# Side-chain changes at a nanobody interface with a Fido domain protein

Target, a Fido domain-containing protein from Desulfolutivibrio: MDTPFECVTLAEIVEANRRLITRFGGRHALMQPGSLEHALARVHGVIPGDPDLPTTTAKAAFLCLRLAQGHFFFDGNKRTAFWTCKATLHLNGFNLSLDTGDVVGRMVSMALKEMDVAAVECWLLTGLTRR

Starting binder, a nanobody numbered sequentially along its chain: EVQLVESGGGLVQPGGSLRLSCAASGFRKGFWRGAWFRQAPGKEREGVSGINDDGSRIYYADSVKGRFTISSDNAKNTVYLQMNSLRPEDTAVYYCARDTLGGEELDEESDYDYWGKGTLVTVSS

Here is the predicted structure of the unmutated complex.
Amino acid sequence: MDTPFECVTLAEIVEANRRLITRFGGRHALMQPGSLEHALARVHGVIPGDPDLPTTTAKAAFLCLRLAQGHFFFDGNKRTAFWTCKATLHLNGFNLSLDTGDVVGRMVSMALKEMDVAAVECWLLTGLTRR
Amino acid sequence: EVQLVESGGGLVQPGGSLRLSCAASGFRKGFWRGAWFRQAPGKEREGVSGINDDGSRIYYADSVKGRFTISSDNAKNTVYLQMNSLRPEDTAVYYCARDTLGGEELDEESDYDYWGKGTLVTVSS
Repeated sequence: MDTPFECVTLAEIVEANRRLITRFGGRHALMQPGSLEHALARVHGVIPGDPDLPTTTAKAAFLCLRLAQGHFFFDGNKRTAFWTCKATLHLNGFNLSLDTGDVVGRMVSMALKEMDVAAVECWLLTGLTRR
Repeated sequence: EVQLVESGGGLVQPGGSLRLSCAASGFRKGFWRGAWFRQAPGKEREGVSGINDDGSRIYYADSVKGRFTISSDNAKNTVYLQMNSLRPEDTAVYYCARDTLGGEELDEESDYDYWGKGTLVTVSS
């Protein structure tokens, strides 16, 4: 693939949270805009840091983990995190097909700080196919 | 602003064909899925057909299998429903629906956030 990495924008992530809140309930509020901006800067290579994010799947895993853990939104953090991951992978030519019960459990594990980026990436690879 | 516009409805005789189109604007082309629903007079809206974003998963209601074909044209951001061998019971308002939140069920109405205004299909002699 010669295609450069594409990612959902900050505005798209905020809008996804709003729509997920409308569908599932809760309160839509972006509590930590700077943290979201920083996570996006990491995956675009604007800011260096640990861990290194060499692949599209590593970048998607990082976003998923950070949004799930970081309380960037008042509500809907886990759902927004998974959406961000899936949408970003989709923009880069991948489909992500994972069992819904497994997704729920894994997103909880991320929020409880029981997974690192490598573990999330390994998990994503089990459901990843090319579009 | 996201907009979905259906076209291609009309009056047709039994056994005839129509092709419905659903043109979308305001969506990024890389992460959406589409569906067609219909509502006949006096009935609840029902799923007709659905297609995921890359076309690898397709759903047809039993009542339309073998007669209707769903497809998409990513370059035109358009989803189509080719309706052949039309019957009077296919008379309904047909609605295009789209989802960008990544729902899994192609036939679940609540998984679609964006809806067109509908196009009327009448099958009568």

The site was largely helical. The binder's CDR3 loop faced target Arg19, Leu20, Arg23 and Trp83, CDR1 reached target Cys7, Glu12, His90 and Leu91, and CDR2 met target His90 and Asn95. None of these binders was made or assayed, and all structures and binding effects are predictions. Each round changed the baseline, the best binder up to that point.

## CDR3, CDR1 and the target helices

Round 1 introduced T100D in CDR3, where the threonine had hydrogen-bonded to target Arg19 and, through a backbone bond, to target Trp83. The change was predicted to stabilize binding and entered the baseline. Asp100 kept the backbone bond and formed a salt bridge with Arg19, probably because a carboxylate complements arginine better than a neutral hydroxyl does.

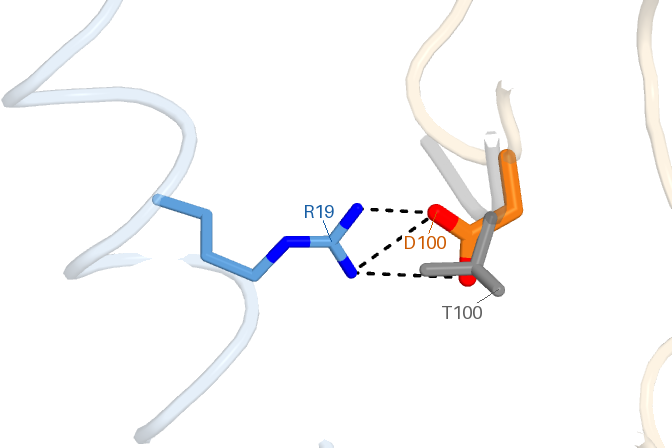
T100D beside target Arg19, with the old side chain gray, the new one orange and target residues blue. Here and below, any dashes link polar atoms that lie close in one sampled model; only those that persist from model to model count as bonds in the text.

Round 2 tested F31P in CDR1, where the phenylalanine only grazed target His90. The change hurt modelled binding and was dropped. Pro31 packed against target Lys86, Ala87 and His90, but binder Lys29 and Trp32 lost their packing on target Trp83. Proline restricts the backbone and may have repositioned its neighbours.

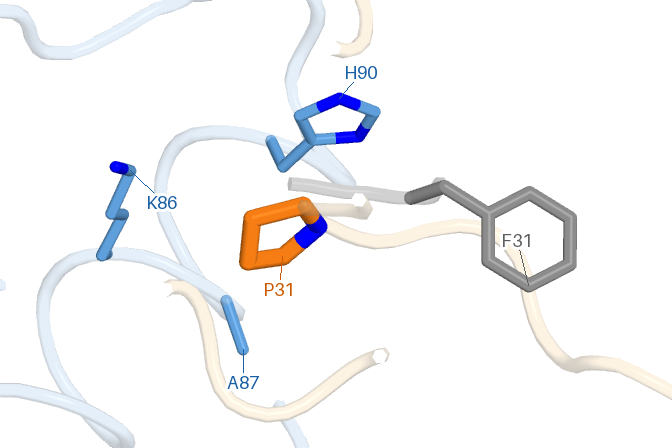
F31P with target Lys86, Ala87 and His90.

In round 3, D100R replaced the aspartate paired with target Arg19. Predicted binding was far weaker, and the change was discarded. The binder could not be placed reliably, plausibly because a long, positive side chain now faced another arginine.

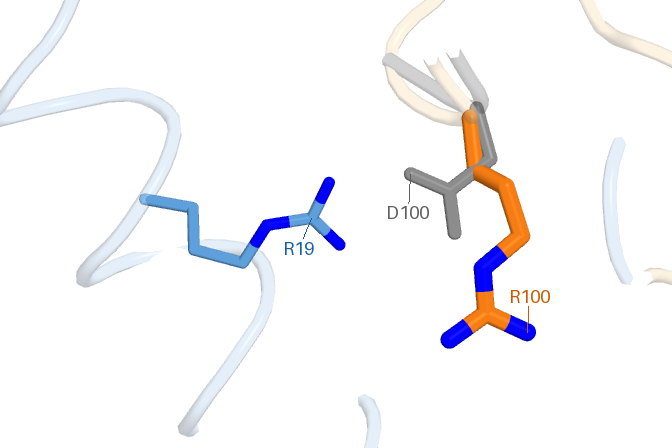
D100R near target Arg19, with the variant laid onto the earlier design's pose.

Round 4 combined S56A/L101Y. Ser56 in CDR2 had brushed target Ser97, while Leu101 in CDR3 lay against target Arg19, Leu20 and Arg23. The pair was computed to destabilize binding and was not kept. Ala56 made no lasting contact, and Tyr101 shifted toward target Glu15, Ala16 and Trp83. Binder Asp99 and Asp100 lost their salt bridges to target Arg23 and Arg19. The larger ring may have displaced the loop, although neither change was tested alone.

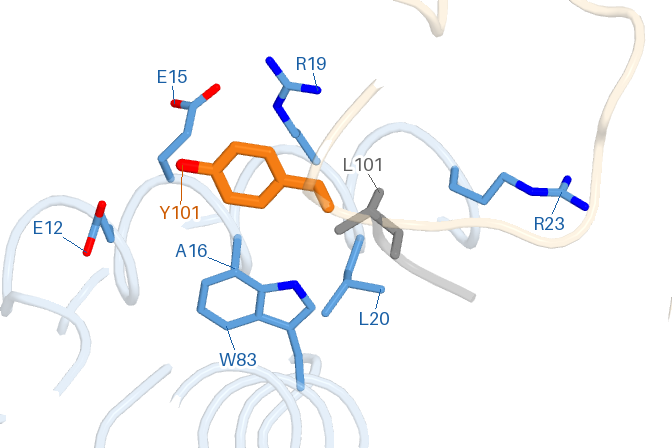
L101Y among target Glu15, Ala16, Arg19, Leu20, Arg23 and Trp83.

Round 5 evaluated D54N/D100Y, replacing a CDR2 aspartate hydrogen-bonded to target Ser97 and the CDR3 aspartate bridged to target Arg19. The pair badly hurt predicted binding and was rejected. No dependable pose emerged. Losing the charge at position 100 would fit rounds 1 and 3, but D54N may have contributed.

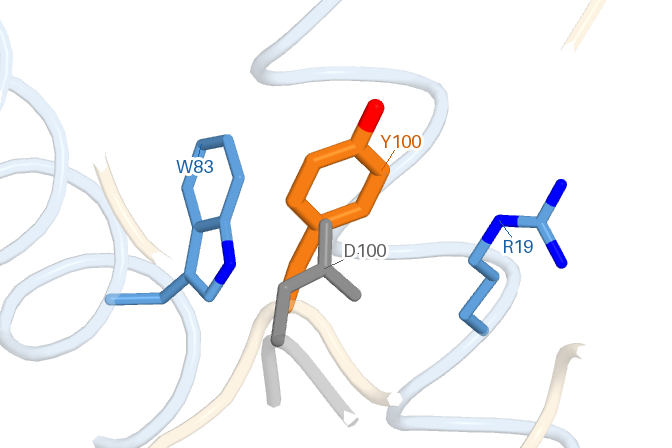
D100Y with target Arg19 and Trp83.

## The Trp83 surface and the arginine helix

Round 6 introduced G30F in CDR1, where the glycine had only fleeting contact with target Arg131. Binding was predicted to be stronger, and the change joined T100D in the baseline. Phe30 packed against target Val8, Glu12, Trp83, Ala87 and Leu91, and binder Phe31 now lay against target Trp83, Lys86 and Ala87. Covering this mostly nonpolar patch apparently outweighed the packing lost by binder Lys29 and Trp32.

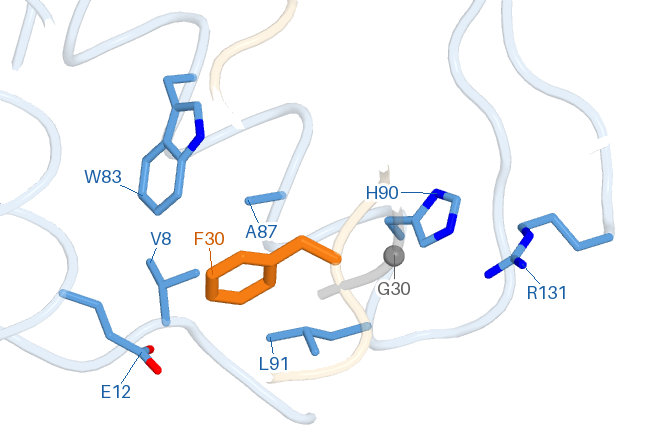
G30F among target Val8, Glu12, Trp83, Ala87, His90 and Leu91.

In round 7, L101F replaced the leucine nestled among target Ala16, Arg19, Leu20, Arg23 and Trp83. The change was strongly destabilizing for modelled binding and was set aside. The pose became uncertain. Together with the tyrosine variant, this suggested that the space suited a flexible aliphatic group better than a rigid ring.

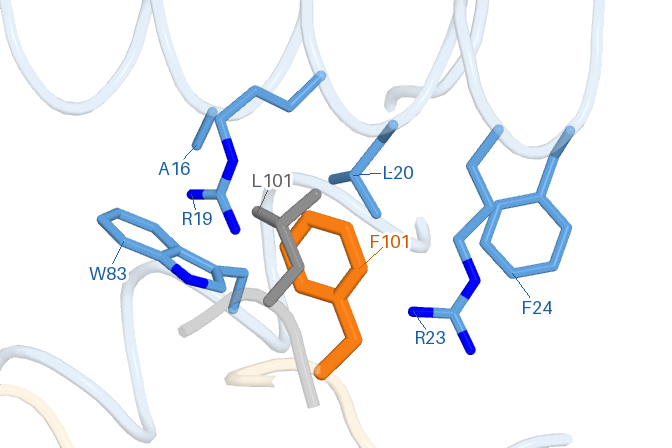
L101F with target Ala16, Arg19, Leu20, Arg23, Phe24 and Trp83.

Round 8 evaluated E104L/D113W in CDR3. Glu104 had hydrogen-bonded to the target's Thr100, and Asp113 had formed salt bridges with target Arg19 and Arg23. The pair greatly hurt computed binding and was dropped. Leu104 found no stable partner, while Trp113 packed on target Arg19 and Thr22. That packing evidently did not repay the lost polar interactions, though the cost could not be divided between the changes.

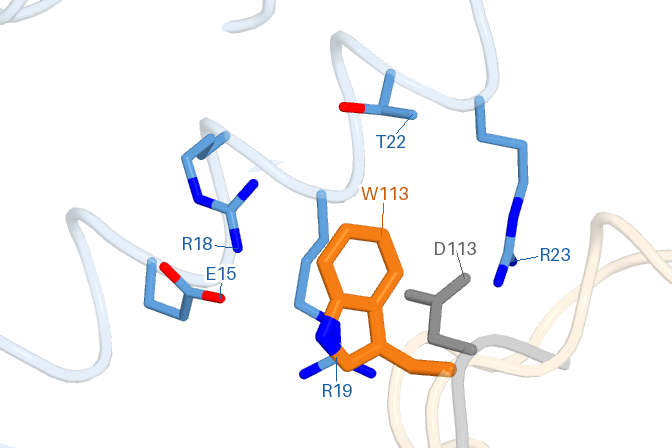
D113W near target Glu15, Arg18, Arg19, Thr22 and Arg23.

Round 9 tested S110T at a CDR3 serine that just reached target Arg23. Predicted binding was about the same, and the baseline stood. Thr110 was equally peripheral, so its extra methyl group probably had little to act on.

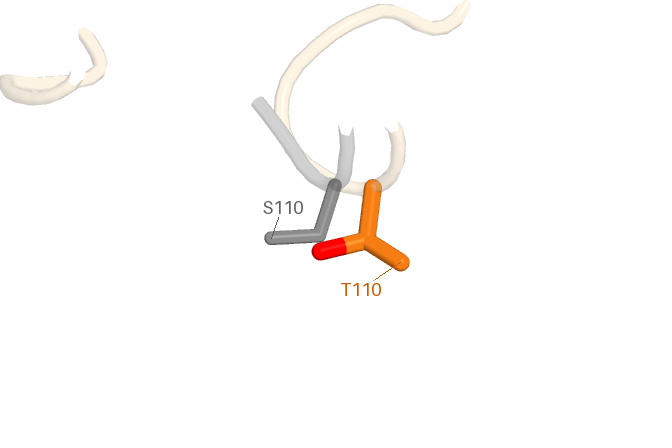
S110T, with no target residue close enough to be drawn.

In round 10, Y114D replaced a CDR3 tyrosine that both packed on target Arg19 and hydrogen-bonded to it. The change was predicted to destabilize binding severely and was discarded. Asp114 made no persistent target contact, and binder Asp113 stopped packing on Arg19, although CDR2 gained polar contacts. The aspartate was probably too short, so a complementary charge could not substitute for the ring's reach.

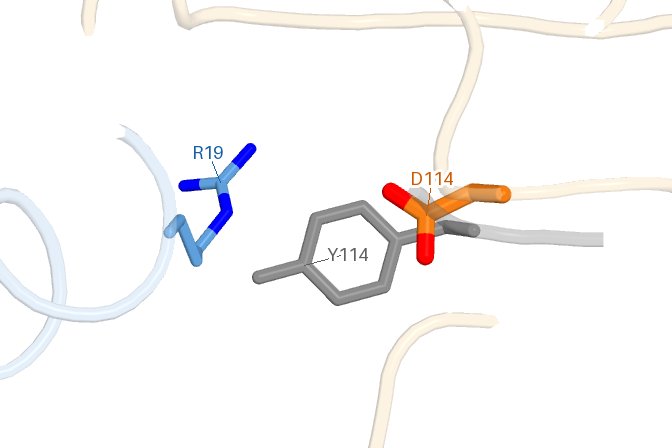
Y114D beside target Arg19.

## CDR1 and the flanking polar contacts

Round 11 evaluated R28L/D111E. Arg28 in CDR1 had formed a salt bridge with target Glu12, bonded to the backbone of target Cys7 and packed on target Leu91. Asp111 in CDR3 had a backbone hydrogen bond with target Arg23. The pair hurt modelled binding substantially and was rejected. Glu111 kept its bond, whereas Leu28 disengaged and binder Lys29 paired with Glu12 instead. Loss of the arginine's contacts was the likelier cause, though it was not isolated.

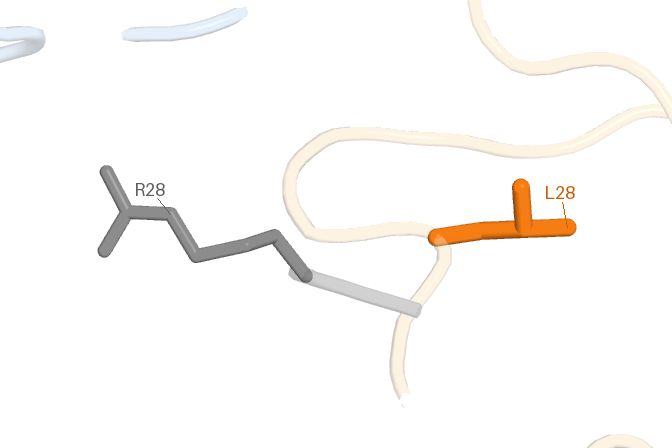
R28L, with the old binder laid onto the new pose and no target residue close enough to be drawn.

Round 12 introduced F31V, where the phenylalanine spanned target Trp83, Lys86, Ala87 and His90. Expected binding was much weaker, and the baseline was retained. Val31 reached only Lys86 and His90, and binder Asp113 lost its packing on target Arg19. Reduced coverage may have contributed, but the contacts alone did not establish why the loss was so large.

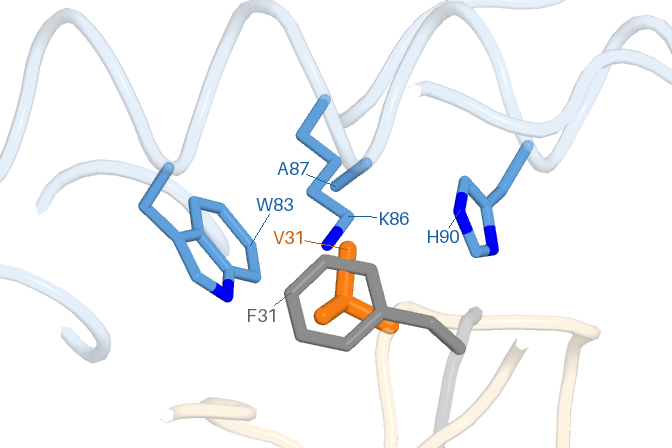
F31V with target Trp83, Lys86, Ala87 and His90.

Round 13 combined D99L/L101F, replacing the aspartate bridged to target Arg23 and the leucine packed between target Arg19, Leu20, Arg23 and their neighbours. The pair was computed to be highly destabilizing and was not kept. Again, no pose could be trusted. Because L101F had done the same alone, the round revealed little about Asp99.

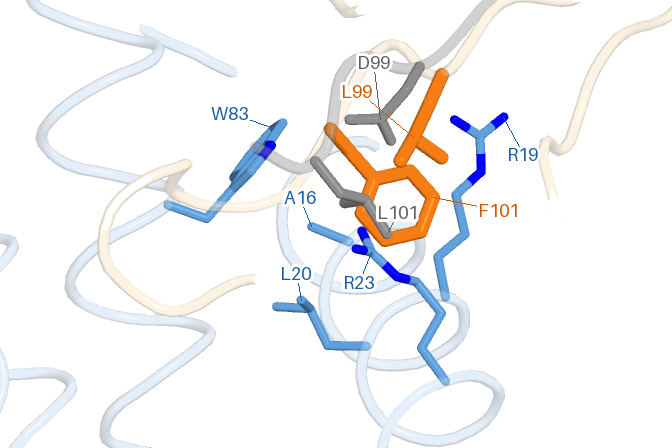
D99L/L101F with target Ala16, Arg19, Leu20, Arg23 and Trp83.

Round 14 evaluated K29T at a CDR1 lysine that skimmed target His90 and Leu91. The change hurt predicted binding and was dropped. Thr29 made the same marginal contacts, leaving the decline unexplained.

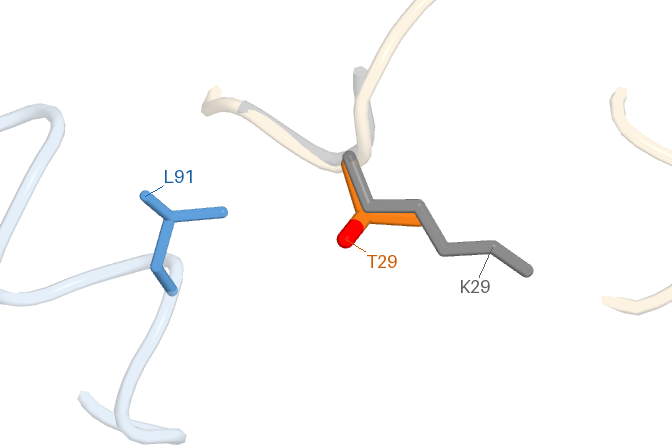
K29T near target Leu91.

In round 15, K29E/F31P replaced that loosely engaged lysine and the phenylalanine lying across target Trp83, Lys86, Ala87 and His90. Modelled binding was stronger, and both changes entered the baseline. Glu29 gained a salt bridge with target Arg131 and a backbone hydrogen bond with His90, while Pro31 packed on Lys86 and His90. The new charge pair may have helped, and proline may have suited the loop better with Glu29 and Phe30 present than in round 2. Neither change could be credited separately.

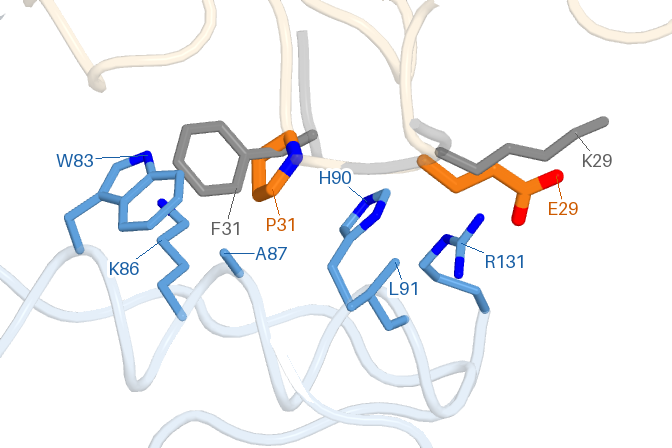
K29E/F31P with target Trp83, Lys86, Ala87, His90, Leu91 and Arg131.

Round 16 tested D54E in CDR2, where the aspartate lightly touched target Asn95. The change was roughly neutral for predicted binding and was not adopted. The longer Glu54 packed on Asn95 and hydrogen-bonded to it, but binder Glu104 lost its bond to target Thr100, perhaps cancelling the gain.

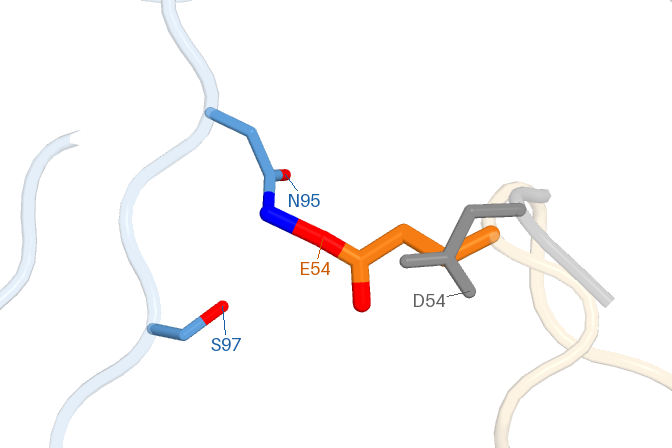
D54E with target Asn95 and Ser97.

Round 17 evaluated D113R at the aspartate paired with target Arg19 and Arg23. The change hurt computed binding and was discarded. Arg113 formed a salt bridge with target Glu15 but sat close to the like charges of target Arg18 and Arg19, and binder Tyr114 lost its hold on Arg19. Repulsion and that loss probably outweighed the new pairing.

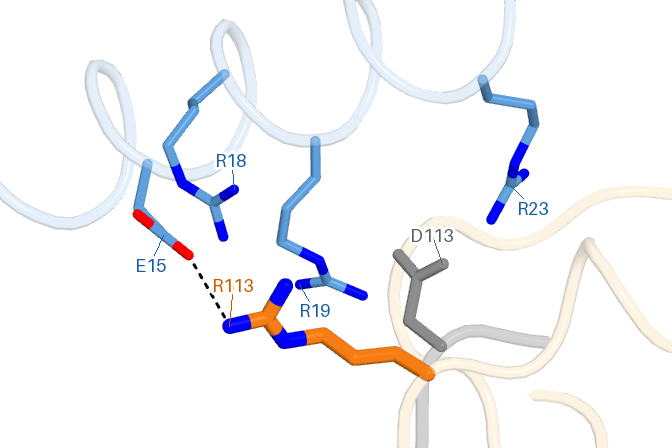
D113R among target Glu15, Arg18, Arg19 and Arg23.

## The assembled interface

The best design carried K29E/G30F/F31P/T100D. It was predicted to bind far better than the starting nanobody, with a confidently modelled interface.

Final binder: EVQLVESGGGLVQPGGSLRLSCAASGFREFPWRGAWFRQAPGKEREGVSGINDDGSRIYYADSVKGRFTISSDNAKNTVYLQMNSLRPEDTAVYYCARDDLGGEELDEESDYDYWGKGTLVTVSS

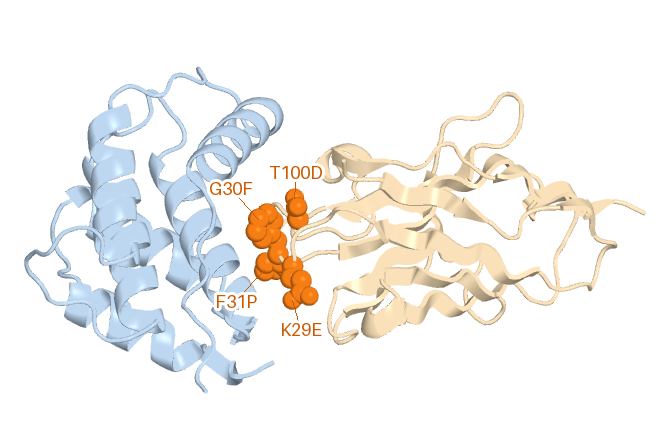
The final complex, with the target pale blue, the binder pale orange and side chains that differ from the start as orange spheres.

The predictions favored acidic CDR3 residues around target Arg19 and Arg23. The evidence was clearest for binder Asp100 and Asp113, with Asp99 also forming a salt bridge. They favored leucine at binder position 101 against target Leu20 and Trp83, and tyrosine at 114 to reach Arg19.

In CDR1, they favored phenylalanine at position 30 over the nonpolar patch of target Val8, Trp83, Ala87 and Leu91 and, less conclusively, arginine at 28 facing target Glu12. Binder Glu29, facing target Arg131, and Pro31 were supported only as a pair alongside Phe30. Conservative changes at binder positions 54 and 110 made little predicted difference.

The models argued against positive charge at binder positions 100 and 113, aromatic rings at 101, aspartate at 114, threonine at 29, and valine or an unaccompanied proline at 31. New contacts were not enough when established ones were lost, particularly those around the target's arginines.